# Design review: a nanobody against a cupin domain-containing protein

The most distinctive feature of this site is a glutamate on one of the target's strands, a negative charge that the starting binder met with a lysine. Around it lay a mostly neutral surface of threonines, glycines, a proline and exposed backbone. The target was a cupin domain-containing protein from Alphaproteobacteria, possibly one domain of a longer protein; cupins are known for their barrel of β-strands. The binder was a nanobody, a single antibody domain that makes most of its contacts through three loops, CDR1, CDR2 and CDR3.

Nothing here was measured: the structures were computed, and the effect of each substitution was inferred from how a structure prediction model judged the interface.

Target sequence: MSAHFRATAAIVFALSASAAVAQDKGYPLKTLLSARQSVVGEPLKYPATGDARVTAAIITLAPGASTIEHEHGVPLFAYMLDGELTVDYGARGKRVYKKGDAFMEAMAVPHAGTNTGNVPVRILAVYMGADGAKNTIPTGQ

Starting binder sequence: QVQLVESGGGLVQAGGSLRLSCAASGFTSSPRVMAWYRQAPGKEREWVAAIYITFGLIKYADSVKGRFTISRDNAKNTVYLQMNSLKPEDTAVYYCYVAYRGSYWGQGTQVTVSA

Predicted starting complex, target first:
């Protein structure tokens, strides 16, 4: 089994992006994200205290508009519904997210999201929070 | 405190040119974005052009590309919008926008393009 992986490794990576996994499991799904870390390498950890409180929201940014600089006190799943978002993670660099991208946003690393595209940005944001935990923490005051 | 003061609006004939200015003050560090938006009567406000200072990018809405130029005077902390080949469809109130810590808007300046 392992012998053919060494020979075809360079060819096979292009095929792993397809949804070939979904048909064999009897519960058809397409995985958008499965992660243990944020986009900047922070380990993900659900709040240890307080009753769970999930908040799902749509974030909308007009072209040219930007969020405030901020952190998140809880894990944040983000899915790009529309547009192009550029996020500056300071010393950790910048990343560009486009329609269909899913990611676990930075938590304790300050960041700001900017619409660098020509159409509105729309983001499904799911804060995996708890009572007493802060979803968004402004920084850079 | 952050202040944005637009100027340069007015009445101009189709095919003409106009230059808008936005003097920005009250920043202790560089803003992240400077941009122009516009709003025609009965329509939603729309983006026109932006300088993404932190990313070193300049972008334009498709409707103005090739006719409008956004620029910045670092010495005066001022952003400009040079509007050439104006059309009646460009008639709107033009707003300066700055992303710094938060989002800041100017008062708007009227541009009217007559046939």
């Amino acid at each position: 089994m392992s012998a053919h992986f060494r020979a075809t490794a360079a060819i096979v990576f292009a095929l792993s992006a397809s949804a070939a996994v979904a048909q064999d499991k009897g519960y058809p799904l397409k995985t958008l994200l499965s992660a243990r870390q944020s986009v900047v390498g922070e380990p993900l950890k659900y709040p240890a205290t307080g009753d769970a409180r999930v908040t799902a929201a749509i974030i909308t940014l007009a072209p040219g508009a930007s969020t405030i600089e901020h952190e998140h006190g809880v894990p944040l799943f983000a899915y790009m519904l529309d547009g192009e978002l550029t996020v500056d993670y300071g010393a950790r660099g910048k990343r560009v997210y486009k329609k269909g991208d899913a990611f676990m946003e930075a938590m304790a690393v300050p960041h700001a999201g900017t619409n660098t595209g020509n159409v509105p940005v729309r983001i499904l944001a799911v804060y995996m929070g708890a009572d007493g935990a802060k979803n968004t923490i402004p920084t850079g005051q | 405190q952050v202040q944005l003061v637009e100027s340069g609006g007015g009445l101009v004939q189709a095919g003409g040119s106009l230059r808008l200015s936005c003097a920005a003050s009250g920043f202790t560090s560089s803003p992240r974005v400077m941009a122009w938006y516009r709003q025609a009567p009965g329509k939603e406000r729309e983006w026109v052009a932006a300088i993404y200072i932190t990313f070193g990018l300049i972008k334009y809405a498709d409707s103005v590309k090739g006719r409008f130029t956004i620029s910045r005077d670092n010495a005066k902390n001022t952003v400009y919008l040079q509007m050439n080949s104006l059309k009646p469809e460009d008639t709107a109130v033009y707003y300066c926008y700055v992303a710094y810590r938060g989002s800041y808007w100017g008062q708007g300046t009227q541009v009217t393009v007559s046939a």

Residues are numbered sequentially along each chain, not by an antibody scheme. The glutamate is the target's Glu84, and the binder's Lys59, in CDR2, formed a salt bridge with it and hydrogen-bonded to the backbone of Thr116. Beside it, the binder's Phe55 lay against the target's Thr86, Asp88, Lys94, Thr114 and Thr116. The binder's framework residues Tyr37 and Trp47 reached Pro63, and its CDR1 and CDR3 covered the loop from Gly64 to Thr67. Each variant below was built from the best design so far, which at first was the starting binder.

1. The first variant combined V33N in CDR1, Y52F in CDR2 and R101Y in CDR3. Together, these substitutions in the binder were predicted to weaken binding to the target by a wide margin, so the starting design was kept. Val33 had made only marginal contact with the target's Gly64 and Thr114. Tyr52 had hydrogen-bonded to the backbone of Gly64 and Asn115, and Arg101 to the backbone of Gln141. The model could not place the new complex reliably, so no new contacts can be described. Phenylalanine lacks tyrosine's hydroxyl, so lost hydrogen bonding at position 52 may have contributed, though the three changes cannot be separated.

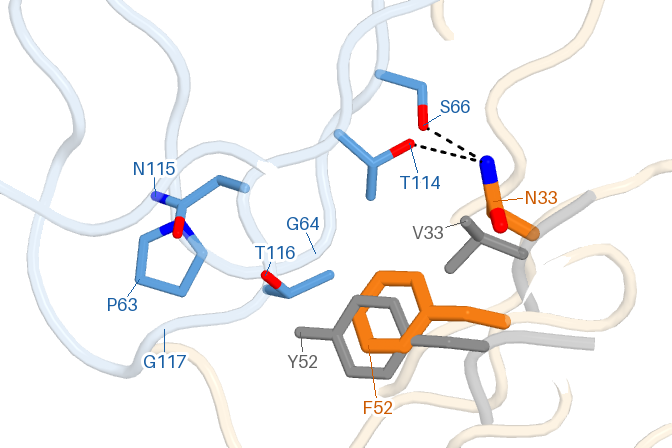
Close-up of V33N and Y52F, with the old side chains in gray, the new ones in orange and target residues including Gly64, Thr114, Asn115 and Thr116 in blue. The close-ups each come from a single predicted structure, whose polar contacts are dashed; the text follows the consensus of the predictions, so the two can differ.

2. The next variant carried T54R and F55L in CDR2 with Y97F in CDR3. The binder was likely much looser than the best design so far, which stayed unchanged. Thr54 had no steady partner on the target, while Phe55 covered the threonine-rich strands and Tyr97 touched Ala65 and hydrogen-bonded to the backbone of Ser66. Y97F removed the hydroxyl needed for that last bond, but how much this mattered could not be told from the combination. The prediction gave no dependable view of the new side chains.

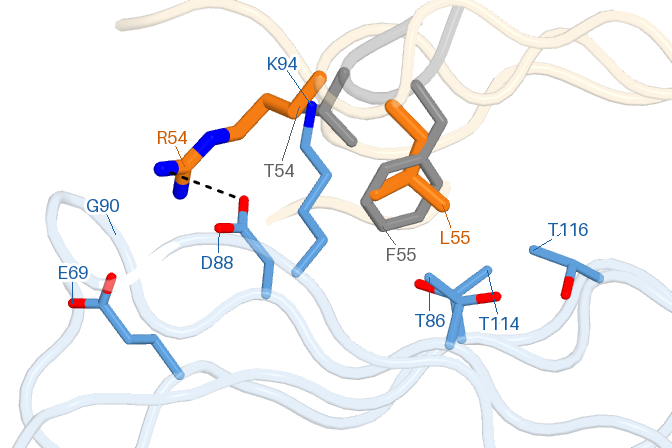
Close-up of T54R and F55L, with target residues including Thr86, Asp88, Lys94 and Thr114.

3. A99S was tried alone, in CDR3. With it in place, the binder plausibly bound the target much worse, and the substitution was not carried forward. Ala99 had only grazed the target's Ser66. Serine is barely larger and adds a hydroxyl, so such a large predicted loss was surprising. The known contacts do not explain it, and the modelled complex was too uncertain to help.

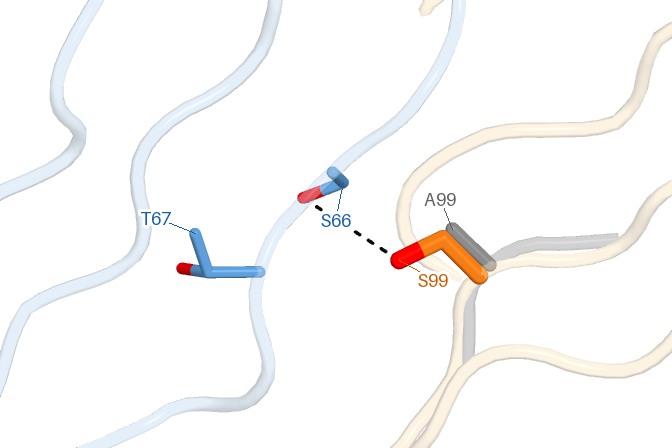
Close-up of A99S, with the target's Ser66 and Thr67.

4. This variant joined F55L in CDR2 to Y97F and R101A in CDR3. It probably bound far less strongly, and the starting design remained the best so far. Leucine offered a smaller, non-aromatic surface to the target's Thr86, Asp88, Lys94, Thr114 and Thr116. Phenylalanine gave up the hydrogen bond to the Ser66 backbone, and alanine could not replace Arg101's reach to Gln141. Less side-chain contact overall is a reasonable inference, but the new interface was not resolved and no single substitution can be blamed.

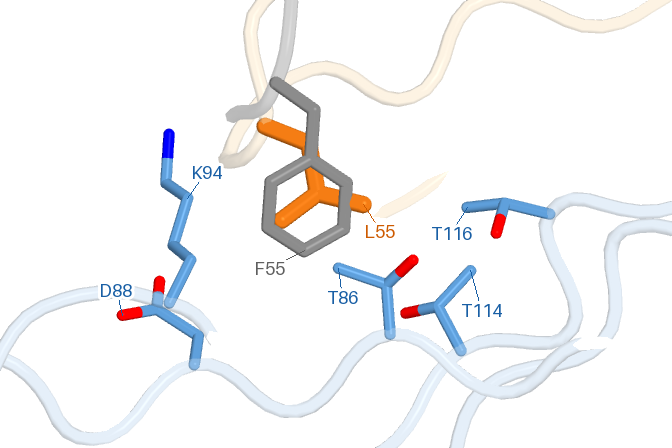
Close-up of F55L, with the target's Thr86, Asp88, Lys94, Thr114 and Thr116.

5. F55W and K59R in CDR2 were combined with A99G in CDR3. This form of the binder was predicted to grip the target far less tightly, so none of the three was kept. Arginine preserves the positive charge that Lys59 had set against the target's Glu84, so loss of charge cannot be the explanation. Tryptophan is bulkier than the phenylalanine it replaced and may have fitted poorly against the threonines, but without a reliable model of the complex that remains a guess.

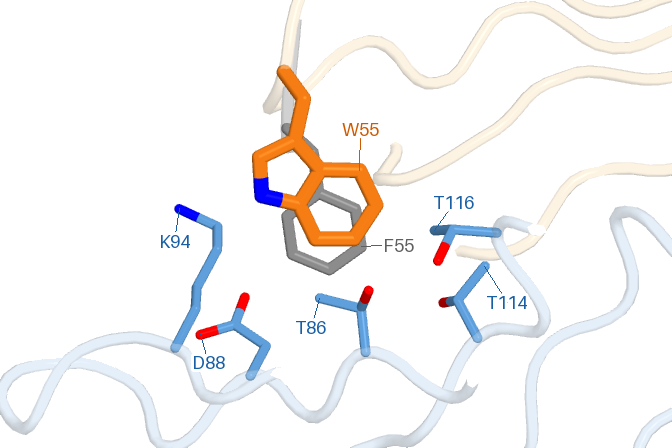
Close-up of F55W, with the target's Thr86, Asp88, Lys94, Thr114 and Thr116.

6. R32I in CDR1 was tried with A50F and F55L in CDR2. These substitutions in the binder were predicted to weaken binding to the target severely, and the best design so far was unchanged. Arg32 had hydrogen-bonded to the target's Ser66 and to the backbone of Thr67; isoleucine's side chain can form no hydrogen bonds, a likely cost. Ala50 had only brushed Gly64, so phenylalanine also put much more bulk beside that glycine. The effects cannot be untangled, and the new contacts were not predicted with confidence.

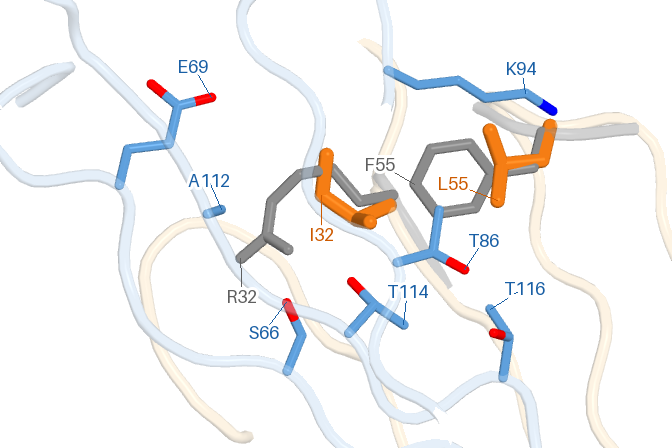
Close-up of R32I and F55L laid onto the earlier design's pose, with target residues including Ser66, Thr86, Lys94 and Thr114.

7. Y97G, in CDR3, was a single substitution. The binder was likely far looser than the best design so far, which was retained. Tyr97 had rested on the target's Ala65 and hydrogen-bonded to the backbone of Ser66. Glycine has no side chain to do either, and that is the probable reason for the loss, even though the altered complex itself could not be modelled securely.

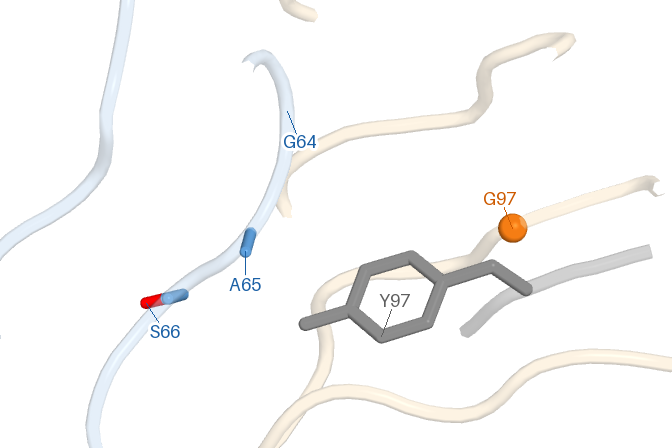
Close-up of Y97G, with the target's Gly64, Ala65 and Ser66.

8. Here V33T in CDR1 and L57I in CDR2 accompanied R101F in CDR3. With all three in place, the binder plausibly bound the target much worse, and the starting design stood. Val33 had little contact and Leu57 no steady contact at all, whereas Arg101 lay against Gly140 and Gln141 and hydrogen-bonded to the backbone of Gln141. Phenylalanine cannot make that bond, which may have mattered most, although the variant did not isolate it.

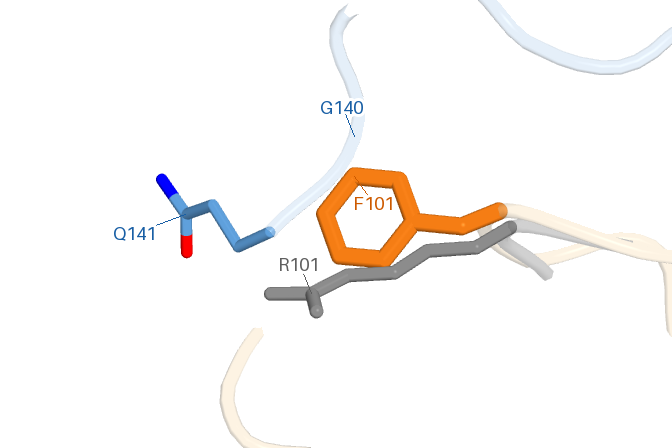
Close-up of R101F, with the target's Gly140 and Gln141.

9. V33T in CDR1, F55L in CDR2 and Y97F in CDR3 were then combined. This variant was predicted to bind more strongly, a plain improvement, and all three substitutions were carried forward. Thr33 hydrogen-bonded to the backbone of Gly64 and lay against it. Leu55 still covered Thr86, Lys94 and Thr114 but no longer Asp88 or Thr116, and Phe97 rested on Gly64 and Ala65 without the former bond to Ser66. There were costs: Arg32 lost its hydrogen bonds to Ser66 and Thr67 while keeping contact with Ser66, and Tyr37 lost one to the backbone of Ala65. The polar contact gained by Thr33 may have helped, but the credit belongs to the set.

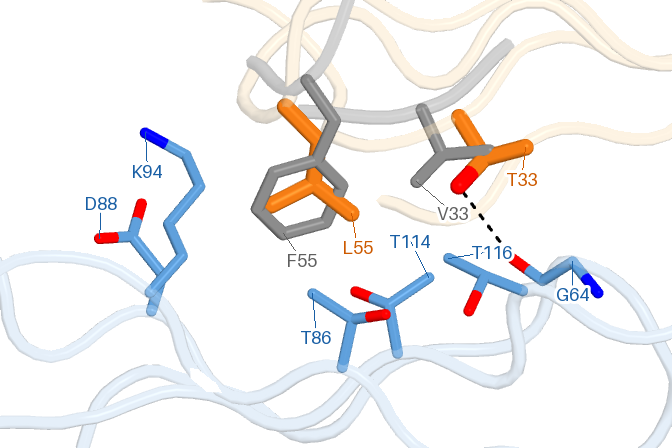
Close-up of V33T and F55L, with target residues including Gly64, Thr86, Lys94 and Thr114.

10. T33N was tested alone in CDR1. This form of the binder was predicted to grip the target far less tightly, so Thr33 stayed. Thr33 had hydrogen-bonded to the backbone of the target's Gly64 and lain against it. Asparagine is also polar, so polarity alone was evidently not enough; it carries an amide in place of threonine's hydroxyl and methyl groups, and that difference may have mattered. The model offered no trustworthy arrangement to check this against.

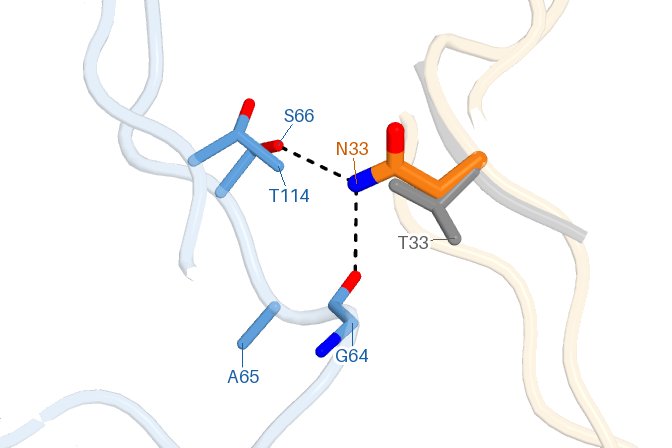
Close-up of T33N, with the target's Gly64, Ala65, Ser66 and Thr114.

11. Y52G, T54E and L55F were all made in CDR2. Together in the binder they were predicted to weaken binding to the target greatly, and none was retained. By this stage Tyr52 lay against Thr114 and Thr116, and glycine removed that side chain entirely, the likeliest source of harm. Thr54 was only marginally in contact with Asp88 and Lys94, and L55F restored the starting residue. With no secure model of the result, the contributions could not be divided.

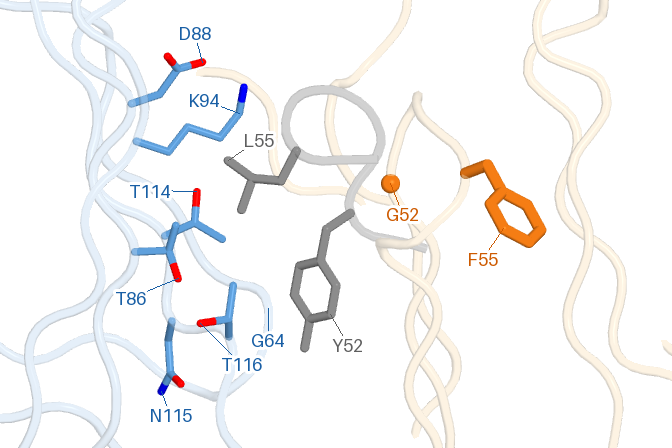
Close-up of Y52G and L55F laid onto the earlier design's pose, with target residues including Thr86, Lys94, Thr114 and Thr116.

12. T33I in CDR1, L55F and G56N in CDR2, and F97Y in CDR3 came next. The binder was likely much looser than the best design so far, which did not change. Two of these substitutions restored starting residues, while T33I replaced the threonine bonded to the Gly64 backbone with a side chain unable to form that bond. This may explain part of the loss. Gly56 had no steady target contact, and the new arrangement was too uncertain to interpret.

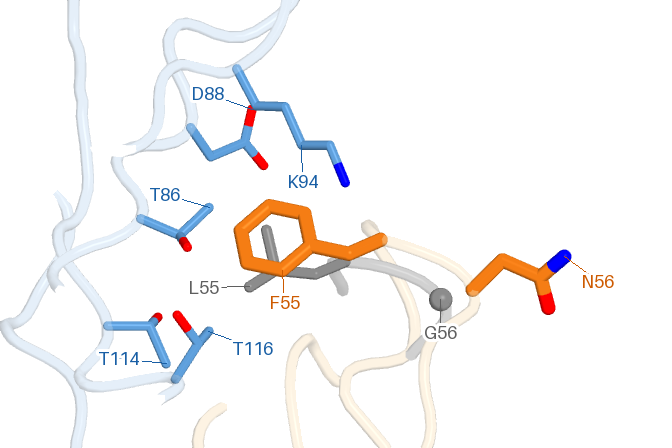
Close-up of L55F and G56N, with the target's Thr86, Asp88, Lys94, Thr114 and Thr116.

13. A99S returned, alone, in the altered CDR3. With it in place, the binder plausibly bound the target better, a plain gain, and Ser99 was carried forward. It kept Ala99's contact with Ala65 and added a hydrogen bond to the backbone of Ser66. The same substitution had looked harmful in the starting design, where Tyr97 already bonded to that backbone. With Phe97 there instead, the site may have been open to serine.

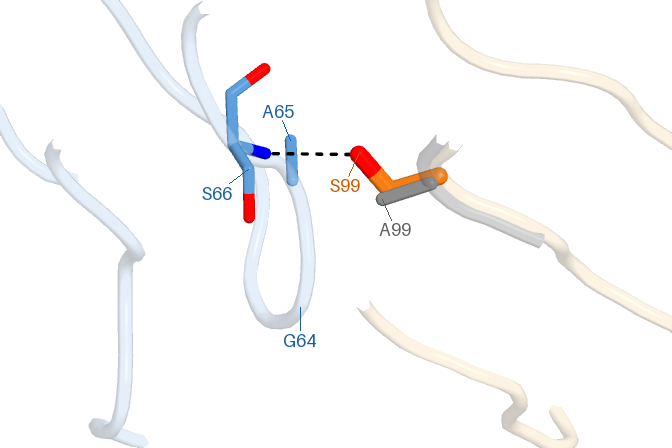
Close-up of A99S, with the target's Gly64, Ala65 and Ser66.

14. S30T was a single substitution in CDR1. The variant probably bound about as strongly as before, so the best design so far was left as it was. Neither Ser30 nor Thr30 had a steady contact with the target, and the two side chains are similar in size and polarity, which fits the absence of a clear effect.

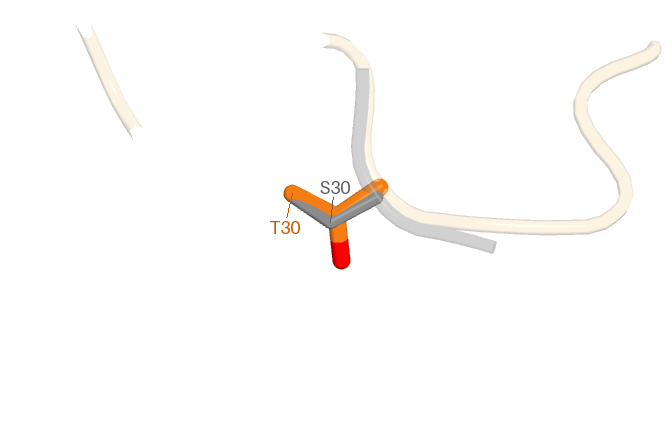
Close-up of S30T, with no target residue near enough to be drawn.

15. S30T was combined with T54R in CDR2 and with R101A and S103D in CDR3. This form of the binder was predicted to grip the target more tightly, a plain improvement, and all four substitutions were kept. Thr30 still had no steady contact. Arg54 came loosely near Asp88, Lys94 and Gln141, and Asp103 near Ala65 and Ser66. Ala101 gave up most of Arg101's contact with Gln141, but Arg32 now hydrogen-bonded to that residue's backbone. This exchange may have offset the loss; the contacts do not show which substitution brought the gain.

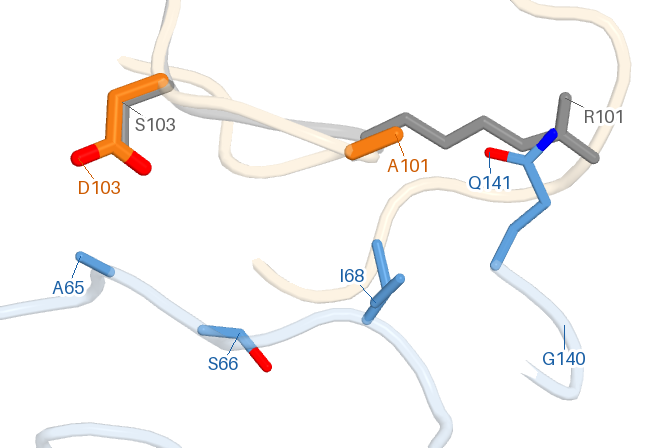
Close-up of R101A and S103D, with target residues including Ala65, Ser66, Ile68 and Gln141.

The last variant was the overall best, and its predicted binding was far better than that of the starting design. It carried S30T, V33T, T54R, F55L, Y97F, A99S, R101A and S103D, and its interface was modelled with confidence.

Final binder sequence: QVQLVESGGGLVQAGGSLRLSCAASGFTSTPRTMAWYRQAPGKEREWVAAIYIRLGLIKYADSVKGRFTISRDNAKNTVYLQMNSLKPEDTAVYYCFVSYAGDYWGQGTQVTVSA

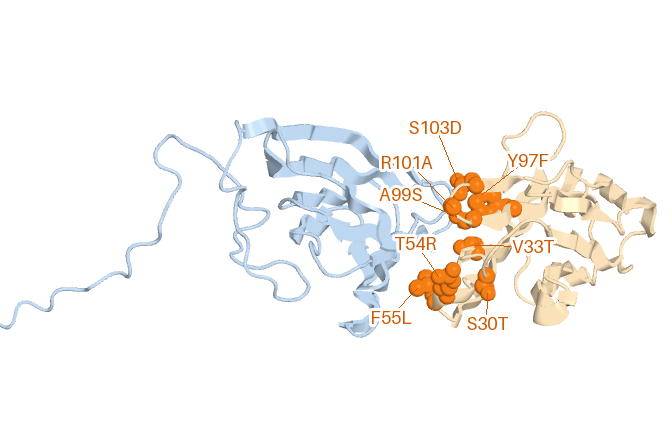
The whole final complex, with the target in pale blue, the binder in pale orange and the side chains that differ from the start as orange spheres.

## What this target wants from a binder

The predictions favored a positive charge opposite the target's Glu84. Lys59 supplied it in every design carried forward; arginine was tried only in company and did poorly, so lysine is the safer choice. Next to it, position 55 needs a hydrophobic side chain against Thr86, Lys94 and Thr114. Leucine served in the best designs, but it also appeared in failed combinations, so its value seems to depend on its neighbors. Tyr52 is best kept, for its contact with Thr114 and Thr116.

Beside Gly64, the predictions favored threonine at position 33, where it could hydrogen-bond to the backbone. Asparagine did poorly there even alone, and isoleucine failed in company. Position 97 calls for an aromatic residue near Ala65: glycine was costly by itself, while tyrosine and phenylalanine each worked in a suitable background. Serine at 99 was favored only once Phe97 was present, a reminder to retest small substitutions after their surroundings change.

Arg32 is worth keeping for its hydrogen bonds to the backbones of Thr67 and Gln141. Tyr37 and Trp47, both against Pro63, were never varied and are best left alone. Position 101 tolerated alanine in the final combination, so a long side chain there was not essential. The benefits of Arg54 and Asp103 were never isolated, and position 30 appeared to matter little. The main things to avoid are losing the aromatic ring at 97, replacing Thr33, and treating a substitution's effect in one background as settled for all. Extra bulk beside Gly64 is also a risk, though it was tested only alongside other changes.